The starting design is an antibody Fv that sits across helices, loops and a short strand of its target, a DUF4325 domain-containing protein from Methanospirillum.

Target sequence: MNIKVITLTGEHCISVDDGQKIFDLVHPLLEKGEDVTLDFTDIHICASPFFNTAIGQLLRDIPIEQLQGHLKFVNLSPYGNQVAKKVISNAKEYYTNPNLQKAIDDTLLGIAESA

Starting design: VH: EVQLQQSGPELVQPGASVKISCKTSGYDKLFFNIHWVKQSHGKSLEWIGGIDDLFDETSYKQSFKDKATLTVDKSSSTAYMELNSLTSEDSAVYYCATGRGNYWGQGTLVTVSA VL: DILLTQSPAILSVSPGERVSFSCRASQSVSKFFHWFQQRINGSPRLLIEYVSKSLSGIPSRFSGSGSGTDFTLTINSVESEDIADYYCQQNRKLRWTFGSGTKLEIK

The predicted pose of the binder on its target:
């Protein structure tokens, strides 16, 4: 499936809300093992909050073996590529480190239960 | 359409090195990933190693760690495998492939002759 | 590394017969398990991905099944064009293993 990002976000990919729009559309497709291409034509600015929410969040429950070759970006600027790669690298480290993931999850669960 | 075009056949002497190229087309530079596979004549497929730029993974089968070196040149969308210190046991067809093996090159025959 | 044990080494069948290829993993590969066909003088071709999902253009007579460590490729009614070598493959953690292959022959 080929998705023109600008149709969901406008010219700027900077907010968590815009990232969530992309995530909500692509997550069910990638979970089924379908191919997704994100087309960044006419996108002027991309920032890490957008990529963390849209893409980094995928690594929470979609294994890297299932993402390899199924998710593609086209027409993303060189700076956008750098931001995306850093976000994905950080998310990969977080989700492949069970001690770190468990510690953070236990803390968040403790906060929710005490509220 | 993703296409993988490998360099042509190589006839080399024992002890030499060879560098095989795998040029990709229709492939995203950020999601660049290439695996290499050996197939000796009449034998099964044997994974050598792989490079994935997005997930920052470069890995080798243990038996190939001192034999093969994998590199990429993103500007030309070309992956390379260098085989060193060649012996007759390295005579084989070598394939490049992407992802989970959804696209394959045509293979490169390497013949090591005394 | 995860070993894949493929059996039998050779299947010899008549056209129209149902045939099954077996592959066993030394540990769970989850759904990261795939089947390939290789005809003589050809590159490997992905037939079935993620255990049971057929690629576009693959004839409906091919199907995959299994889970965890035991996997099966089935051809419901063998045709002469199906003469090939068949390989199972796993790609957990982006590291590949192939089975030793099963050669399909016509009697």
């Amino acid at each position: 499936m080929n998705i023109k990002v600008i149709t969901l976000t406008g010219e700027h990919c900077i907010s968590v809300d815009d990232g969530q729009k992309i995530f909500d559309l692509v997550h069910p497709l990638l979970e089924k093992g379908e191919d997704v291409t994100l087309d960044f034509t006419d996108i002027h600015i991309c920032a890490s909050p957008f990529f963390n929410t849209a893409i980094g969040q995928l690594l929470r429950d979609i294994p890297i073996e299932q993402l390899q070759g199924h998710l593609k970006f086209v027409n993303l600027s060189p700076y956008g590529n750098q931001v995306a790669k850093k976000v994905i690298s950080n998310a990969k480290e977080y989700y492949t480190n069970p001690n770190l993931q468990k510690a953070i999850d236990d803390t968040l669960l403790g906060i929710a239960e005490s509220a | 359409e993703v296409q993988l075009q490998q360099s042509g056949p190589e006839l080399v002497q024992p002890g030499a090195s060879v560098k095989i190229s795998c040029k990709t087309s229709g492939y995203d530079k950020l999601f660049f990933n290439i695996h290499w596979v050996k197939q000796s004549h009449g034998k099964s497929l044997e994974w050598i190693g792989g490079i994935d730029d997005l997930f920052d993974e470069t890995s080798y089968k243990q038996s190939f760690k001192d034999k093969a070196t994998l590199t990429v040149d993103k500007s030309s969308s070309t992956a390379y495998m260098e085989l060193n210190s060649l012996t007759s046991e390295d005579s084989a067809v070598y394939y490049c492939a992407t992802g989970r093996g959804n696209y394959w090159g045509q293979g490169t025959l390497v013949t090591v002759s005394a | 590394d995860i070993l894949l044990t493929q059996s039998p080494a050779i299947l010899s069948v008549s056209p129209g017969e149902r045939v099954s290829f077996s592959c066993r993993a030394s540990q769970s590969v989850s759904k990261f398990f795939h089947w390939f066909q290789q005809r003589i003088n050809g590159s490997p071709r992905l037939l079935i991905e993620y255990v049971s999902k057929s690629l576009s253009g693959i004839p409906s007579r091919f199907s995959g099944s299994g889970s965890g460590t035991d996997f099966t490729l089935t051809i419901n009614s063998v045709e002469s064009e199906d003469i090939a070598d068949y390989y199972c493959q796993q790609n957990r953690k982006l590291r590949w293993t192939f089975g030793s292959g099963t050669k399909l022959e016509i009697k």

Every structure and binding effect here is computed rather than measured. Numbering runs sequentially along each chain, and residues without a heavy-chain or light-chain label belong to the target.

Heavy-chain L30, F31, L54 and F55 cover a largely hydrophobic patch that includes I64, L71, F73 and I88. Beside it, heavy-chain D53 and E57 form salt bridges with K85 and K92, while heavy-chain D52 hydrogen-bonds to Q68. The light-chain loops gather around P63, E65 and Q66, and both chains reach H70. Each round is compared with the working design, the best one so far.

The first round combines heavy-chain L30I and F55L. The original leucine rests on F73, A84 and K85, and the phenylalanine on I64, I88 and K92. The variant shows a predicted loss of affinity. The isoleucine trades A84 for N81, the new leucine keeps only K92, and hydrogen bonds to F73 and K85 disappear. Poorer coverage of the patch may be responsible, though neither change can be singled out.

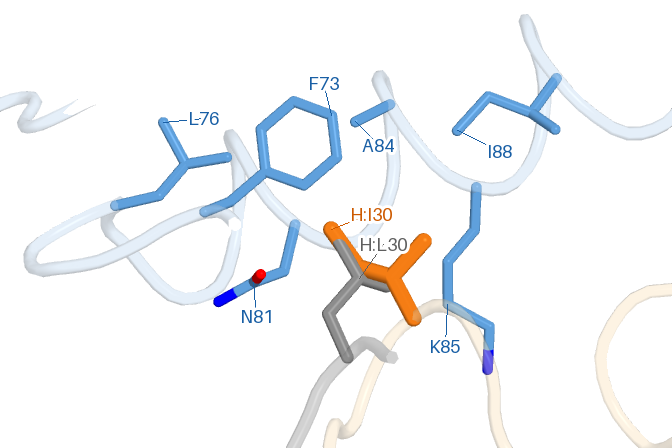
Heavy-chain L30I near F73, N81, A84 and K85, with the old side chain gray, the new one orange and target residues blue. In every panel, a dashed line is a polar contact in that particular model; the description keeps to bonds found in a majority of the models.

Next, heavy-chain F55L is paired with light-chain R95P, replacing the ring on I64, I88 and K92 and an arginine with no lasting target contact. The pair is predicted to compromise affinity. The binder shifts, the leucine meets I88 and S89, and hydrogen bonds to F73, K85 and Q66 are lost despite new contacts elsewhere. Proline may reshape CDR-L3, but its effect is not isolated.

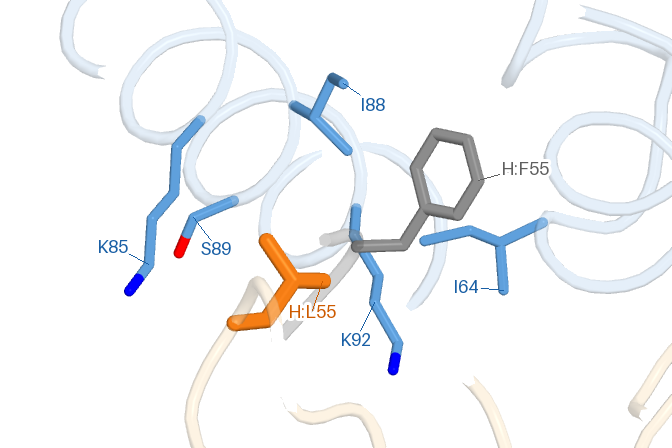
Heavy-chain F55L among I64, I88, S89 and K92, with the old binder laid onto the new pose.

Heavy-chain D52S replaces the CDR-H2 aspartate that hydrogen-bonds to Q68. Compared with the working design, it produces equivalent predicted binding and is not kept. Serine also bonds to Q68, which suggests that a small polar group can do this job without a charge.

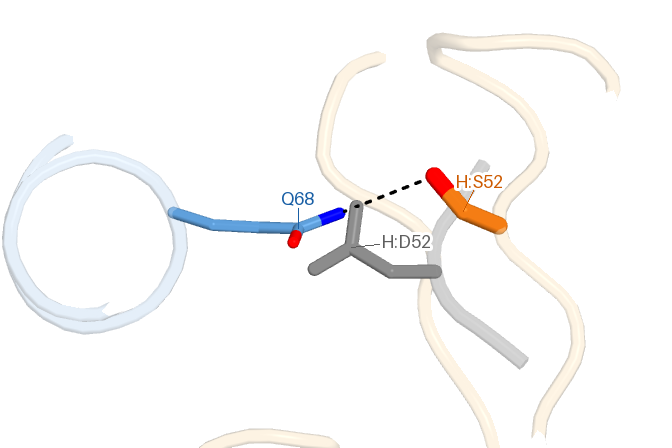
Heavy-chain D52S beside target Q68.

Consider heavy-chain R100L, in CDR-H3, where arginine lies against H70 and hydrogen-bonds to it. Modelled affinity is neither raised nor lowered, so arginine stays. Leucine touches G69 and H70 in a shifted pose. New hydrogen bonds elsewhere, to Q68 and G69, may offset the lost bonds and reduced contact with I88.

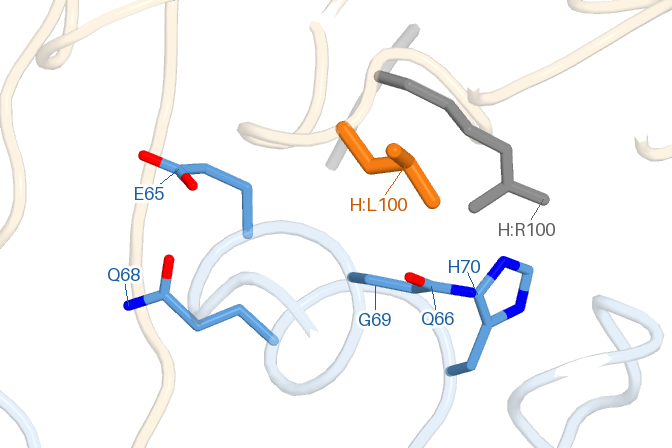
Heavy-chain R100L near Q68, G69 and H70.

Heavy-chain N33D puts an acid in place of the CDR-H1 asparagine resting on Q68. According to the model, it probably boosts affinity, and it enters the working design. Aspartate keeps the contact and adds a hydrogen bond. Its carboxylate is a plausible partner for the glutamine's amide and takes almost no extra room.

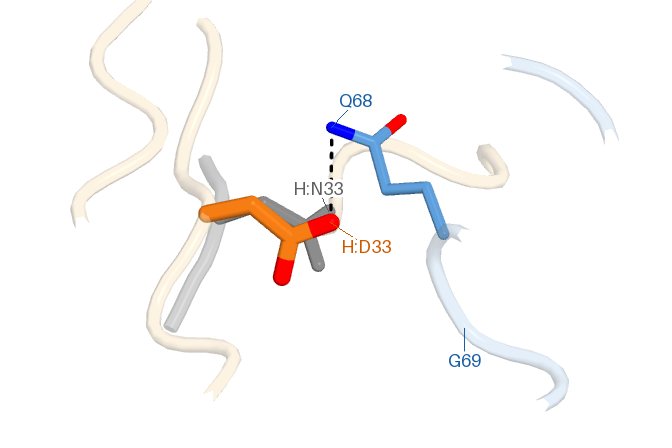
Heavy-chain N33D beside Q68 and G69.

Heavy-chain D53W and E57Y swap the acids paired with K85 and K92 for aromatic residues. The result is a large predicted loss of affinity. The variant cannot be placed reliably on the target, so its contacts are unknown. Removing the lysines' charge partners is a likely cause, and added bulk may contribute.

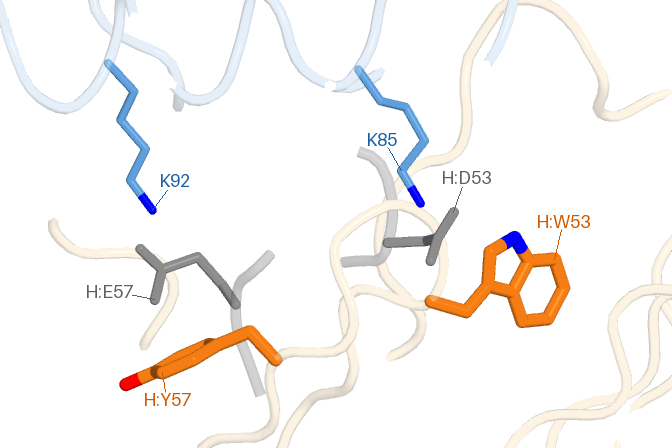
Heavy-chain D53W and E57Y near K85 and K92, with the variant laid onto the earlier pose.

Light-chain L94G removes a CDR-L3 side chain that lies against I64 and E65. The change is expected to compromise affinity severely, and no dependable pose emerges. Glycine offers no side chain to cover that surface and may also make the loop too flexible.

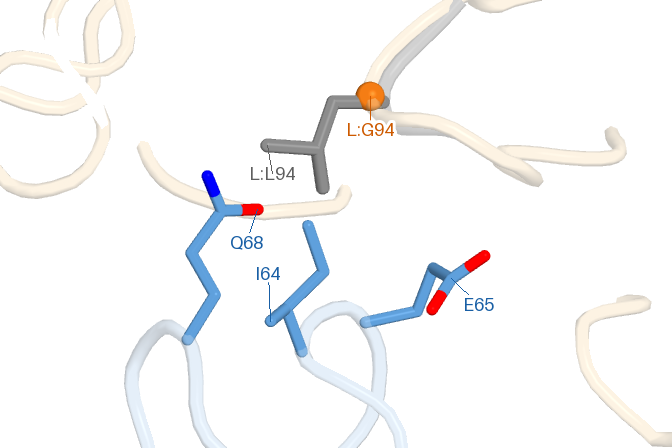
Light-chain L94G near I64, E65 and Q68, with the variant overlaid on the earlier pose.

Light-chain F32L exchanges the CDR-L1 ring on P63 and E65 for a smaller, branched side chain. Against the working design, it produces far looser predicted binding. The binder's position becomes uncertain, so it is only an inference that this design needs the ring's broad face.

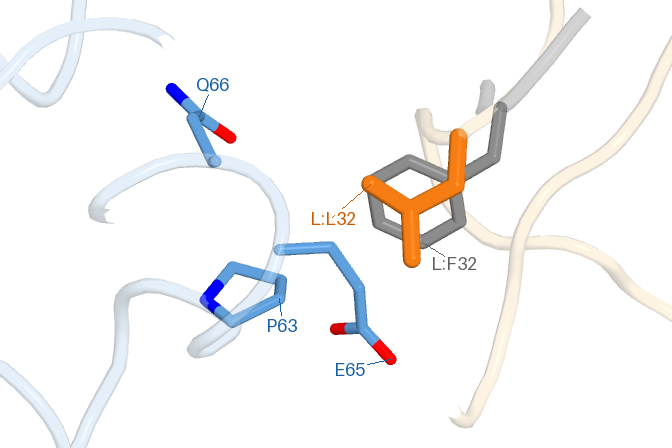
Light-chain F32L beside P63, E65 and Q66.

Now take heavy-chain G99Y, at a CDR-H3 glycine that only grazes Q68. Computed affinity is sharply lowered. Tyrosine reaches Q68 and G69, but neighbouring heavy-chain R100 loses its salt bridge to D35 and trades a hydrogen bond with the G69 backbone for one with the Q68 backbone. The ring seems to disturb interactions worth more than those it adds.

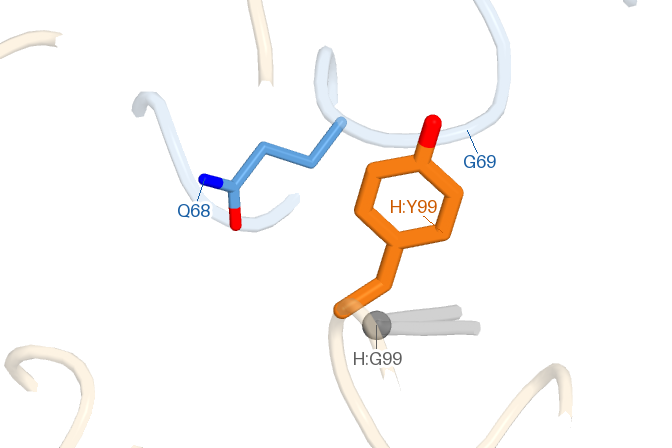
Heavy-chain G99Y beside Q68 and G69.

Light-chain Y50L replaces a CDR-L2 tyrosine that touches Q66 and H70 and hydrogen-bonds to H70 and the E65 backbone. The model indicates a probable boost in affinity, and the change is carried forward. Leucine makes no steady contact itself, but light-chain E49 now hydrogen-bonds to H70. Removing the ring may let that framework glutamate reach the histidine, although this only partly explains the gain.

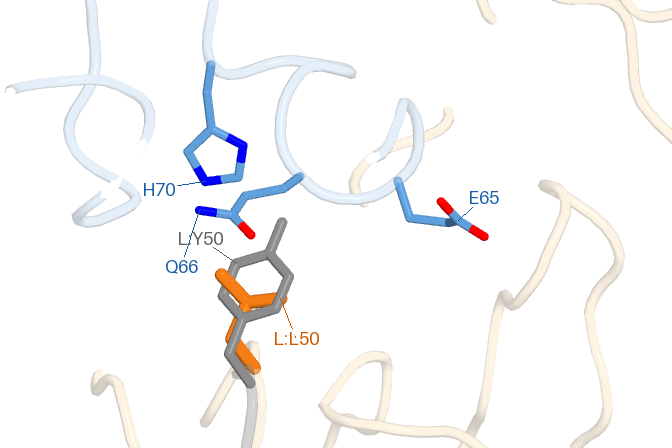
Light-chain Y50L near E65, Q66 and H70.

Heavy-chain L54Y comes with light-chain K31D. The leucine sits on I88, and the lysine hydrogen-bonds to Q66. Together they bring a large predicted loss of affinity, with no trustworthy pose. Tyrosine could crowd the hydrophobic patch, or the charge reversal could be unwelcome near the target's acidic residues. This round cannot separate the two.

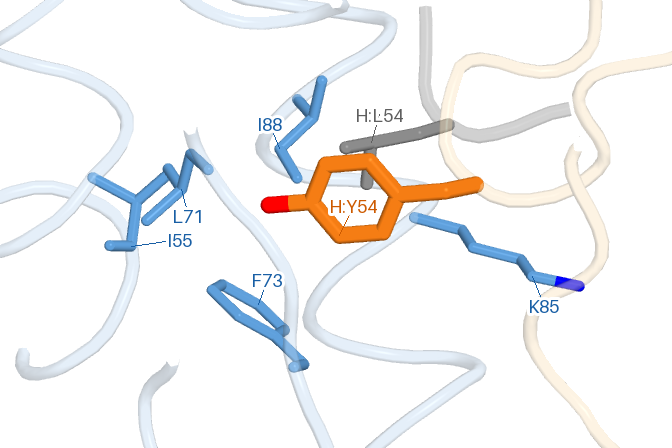
Heavy-chain L54Y near L71, F73, K85 and I88.

Heavy-chain D53T puts a small, neutral residue where aspartate pairs with K85. This is predicted to compromise affinity badly. The model finds no convincing placement, and the likely reason is that a hydroxyl cannot replace the charge in a salt bridge.

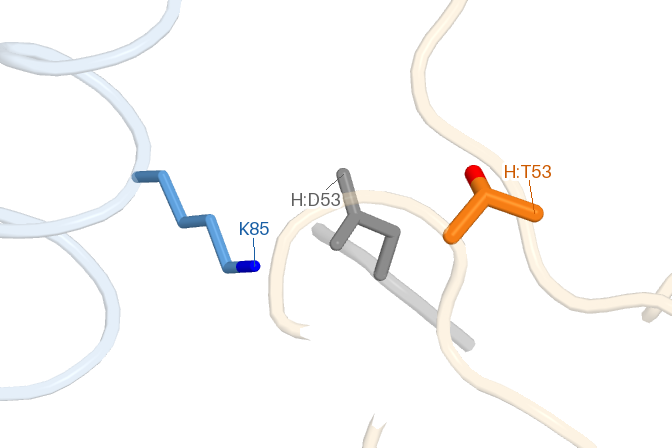
Heavy-chain D53T beside K85, with the variant laid onto the earlier pose.

Heavy-chain F31A trims a CDR-H1 ring that only brushes F73 in the working design. It produces much looser modelled binding and leaves the pose unresolved. So faint a contact does not explain the result. The ring may support the loop's shape as well as facing the target.

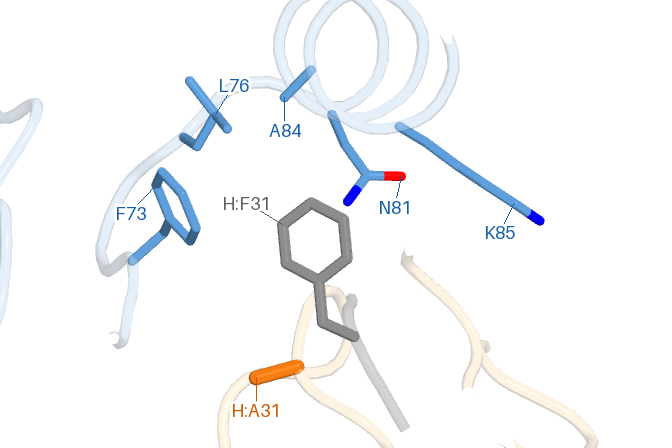
Heavy-chain F31A near F73, A84 and K85, with the variant overlaid on the earlier pose.

Consider heavy-chain D53Q, which offers K85 a longer amide in place of its salt-bridge partner. Predicted affinity is greatly lowered, again without a reliable pose. Glutamine, threonine and tryptophan differ widely in shape, but all lack the negative charge, which is probably what this position needs.

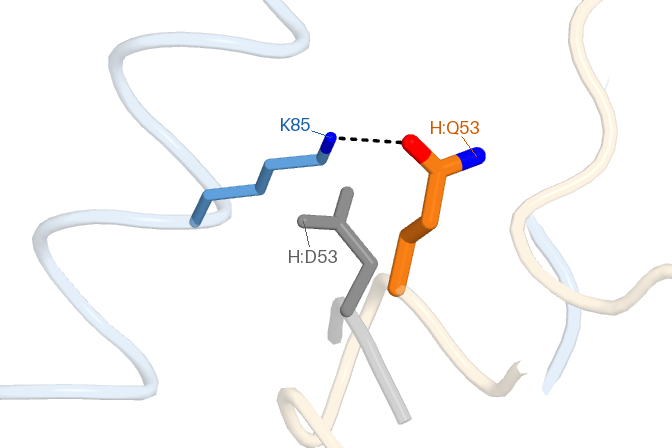
Heavy-chain D53Q beside target K85.

The next round joins heavy-chain F55L and light-chain F32L. The heavy-chain ring by now only skims K92, while the light-chain ring rests on P63 and E65. In the model, the pair probably boosts affinity, and both changes enter the working design. Heavy-chain L55 touches I64, S89 and K92, and light-chain L32 keeps E65. The backbone of heavy-chain D53 bonds to K85 and light-chain L50 reaches Q66, although some contacts elsewhere are lost.

Both changes appeared earlier in variants that fared worse. The smaller side chains may let the two chains settle together, or may depend on the changes adopted since. Neither can take the credit alone.

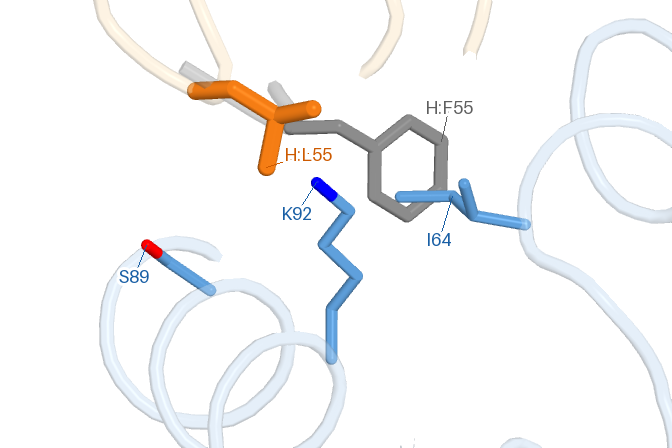
Heavy-chain F55L among I64, S89 and K92, with the old binder laid onto the new pose.

Heavy-chain D33S and light-chain E49V replace the acids that hydrogen-bond to Q68 and H70, respectively. The variant shows a steep predicted loss of affinity. Each new side chain hardly reaches the old partner. The missing bonds are the likely cause, though their separate shares are unknown.

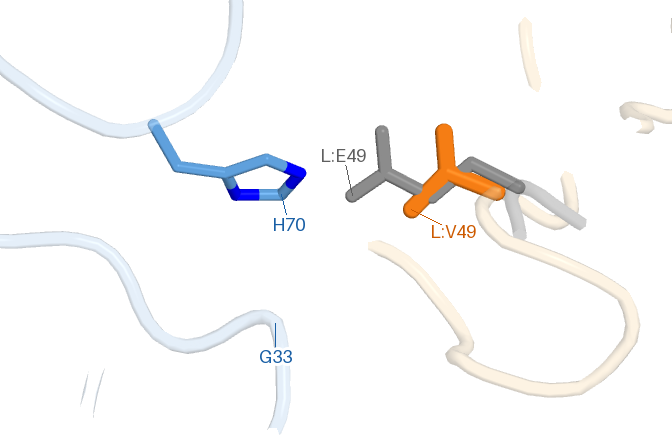
Light-chain E49V near target G33 and H70.

Light-chain L50Y restores the starting tyrosine where leucine now leans on Q66. Compared with the working design, it produces far looser predicted binding and no well-defined pose. That fits the idea that a ring here obstructs the arrangement around H70.

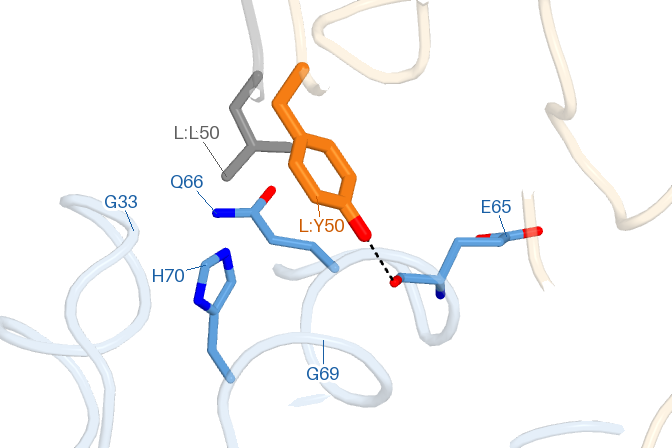
Light-chain L50Y near E65, Q66, G69 and H70.

Light-chain L50V shortens that same leucine on Q66. Set against the working design, its computed affinity is much lower. Valine holds no steady target contact. Removing the ring is apparently not enough, and leucine may supply reach that valine lacks without the bulk of tyrosine.

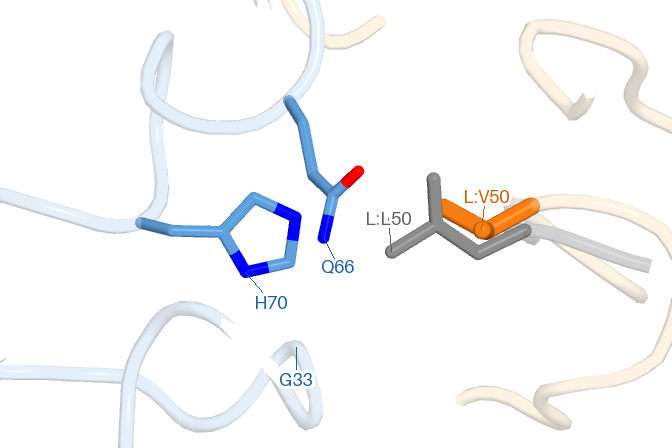
Light-chain L50V near target G33, Q66 and H70.

The best design overall comes from round fifteen and carries heavy-chain N33D and F55L with light-chain F32L and Y50L. It is predicted to bind far better than the start, and its interface is modelled with confidence.

Final design: VH: EVQLQQSGPELVQPGASVKISCKTSGYDKLFFDIHWVKQSHGKSLEWIGGIDDLLDETSYKQSFKDKATLTVDKSSSTAYMELNSLTSEDSAVYYCATGRGNYWGQGTLVTVSA VL: DILLTQSPAILSVSPGERVSFSCRASQSVSKLFHWFQQRINGSPRLLIELVSKSLSGIPSRFSGSGSGTDFTLTINSVESEDIADYYCQQNRKLRWTFGSGTKLEIK

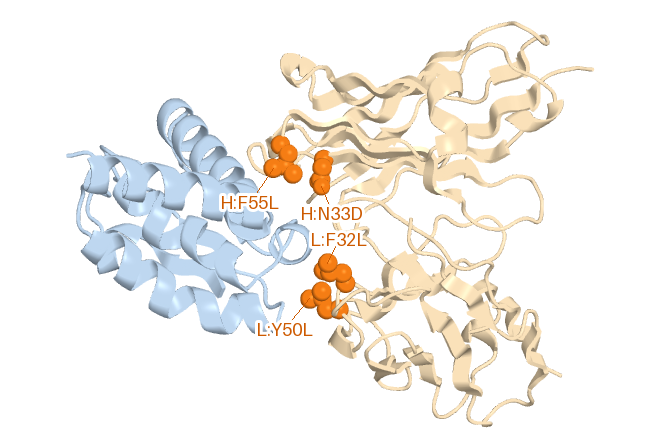
The whole final complex, with the target pale blue, the binder pale orange and side chains that differ from the start as orange spheres.

For this target, the predictions favor well-placed acids beside a hydrophobic patch. The clearest case is heavy-chain D53 opposite K85, where every neutral replacement fares badly. Heavy-chain D33 and light-chain E49 supply hydrogen bonds to Q68 and H70. Heavy-chain position 52 accepts aspartate or serine, and heavy-chain R100 links D35, G69 and H70, although leucine does about as well there in the starting design.

The nonpolar contacts call for a good match in size. Heavy-chain L30, F31 and L54 cover the surface around L71, F73 and I88, while light-chain L94 lies against E65. The model prefers leucine to tyrosine or valine at light-chain position 50, and favors leucines at heavy-chain 55 and light-chain 32 when they arrive together on that background.

The predictions argue against cutting back heavy-chain F31 or light-chain L94, placing a large ring at heavy-chain G99, or taking away the acid that faces K85. They also favor judging each change in its surroundings, since a substitution that weakens predicted binding in one design can be part of a gain in another.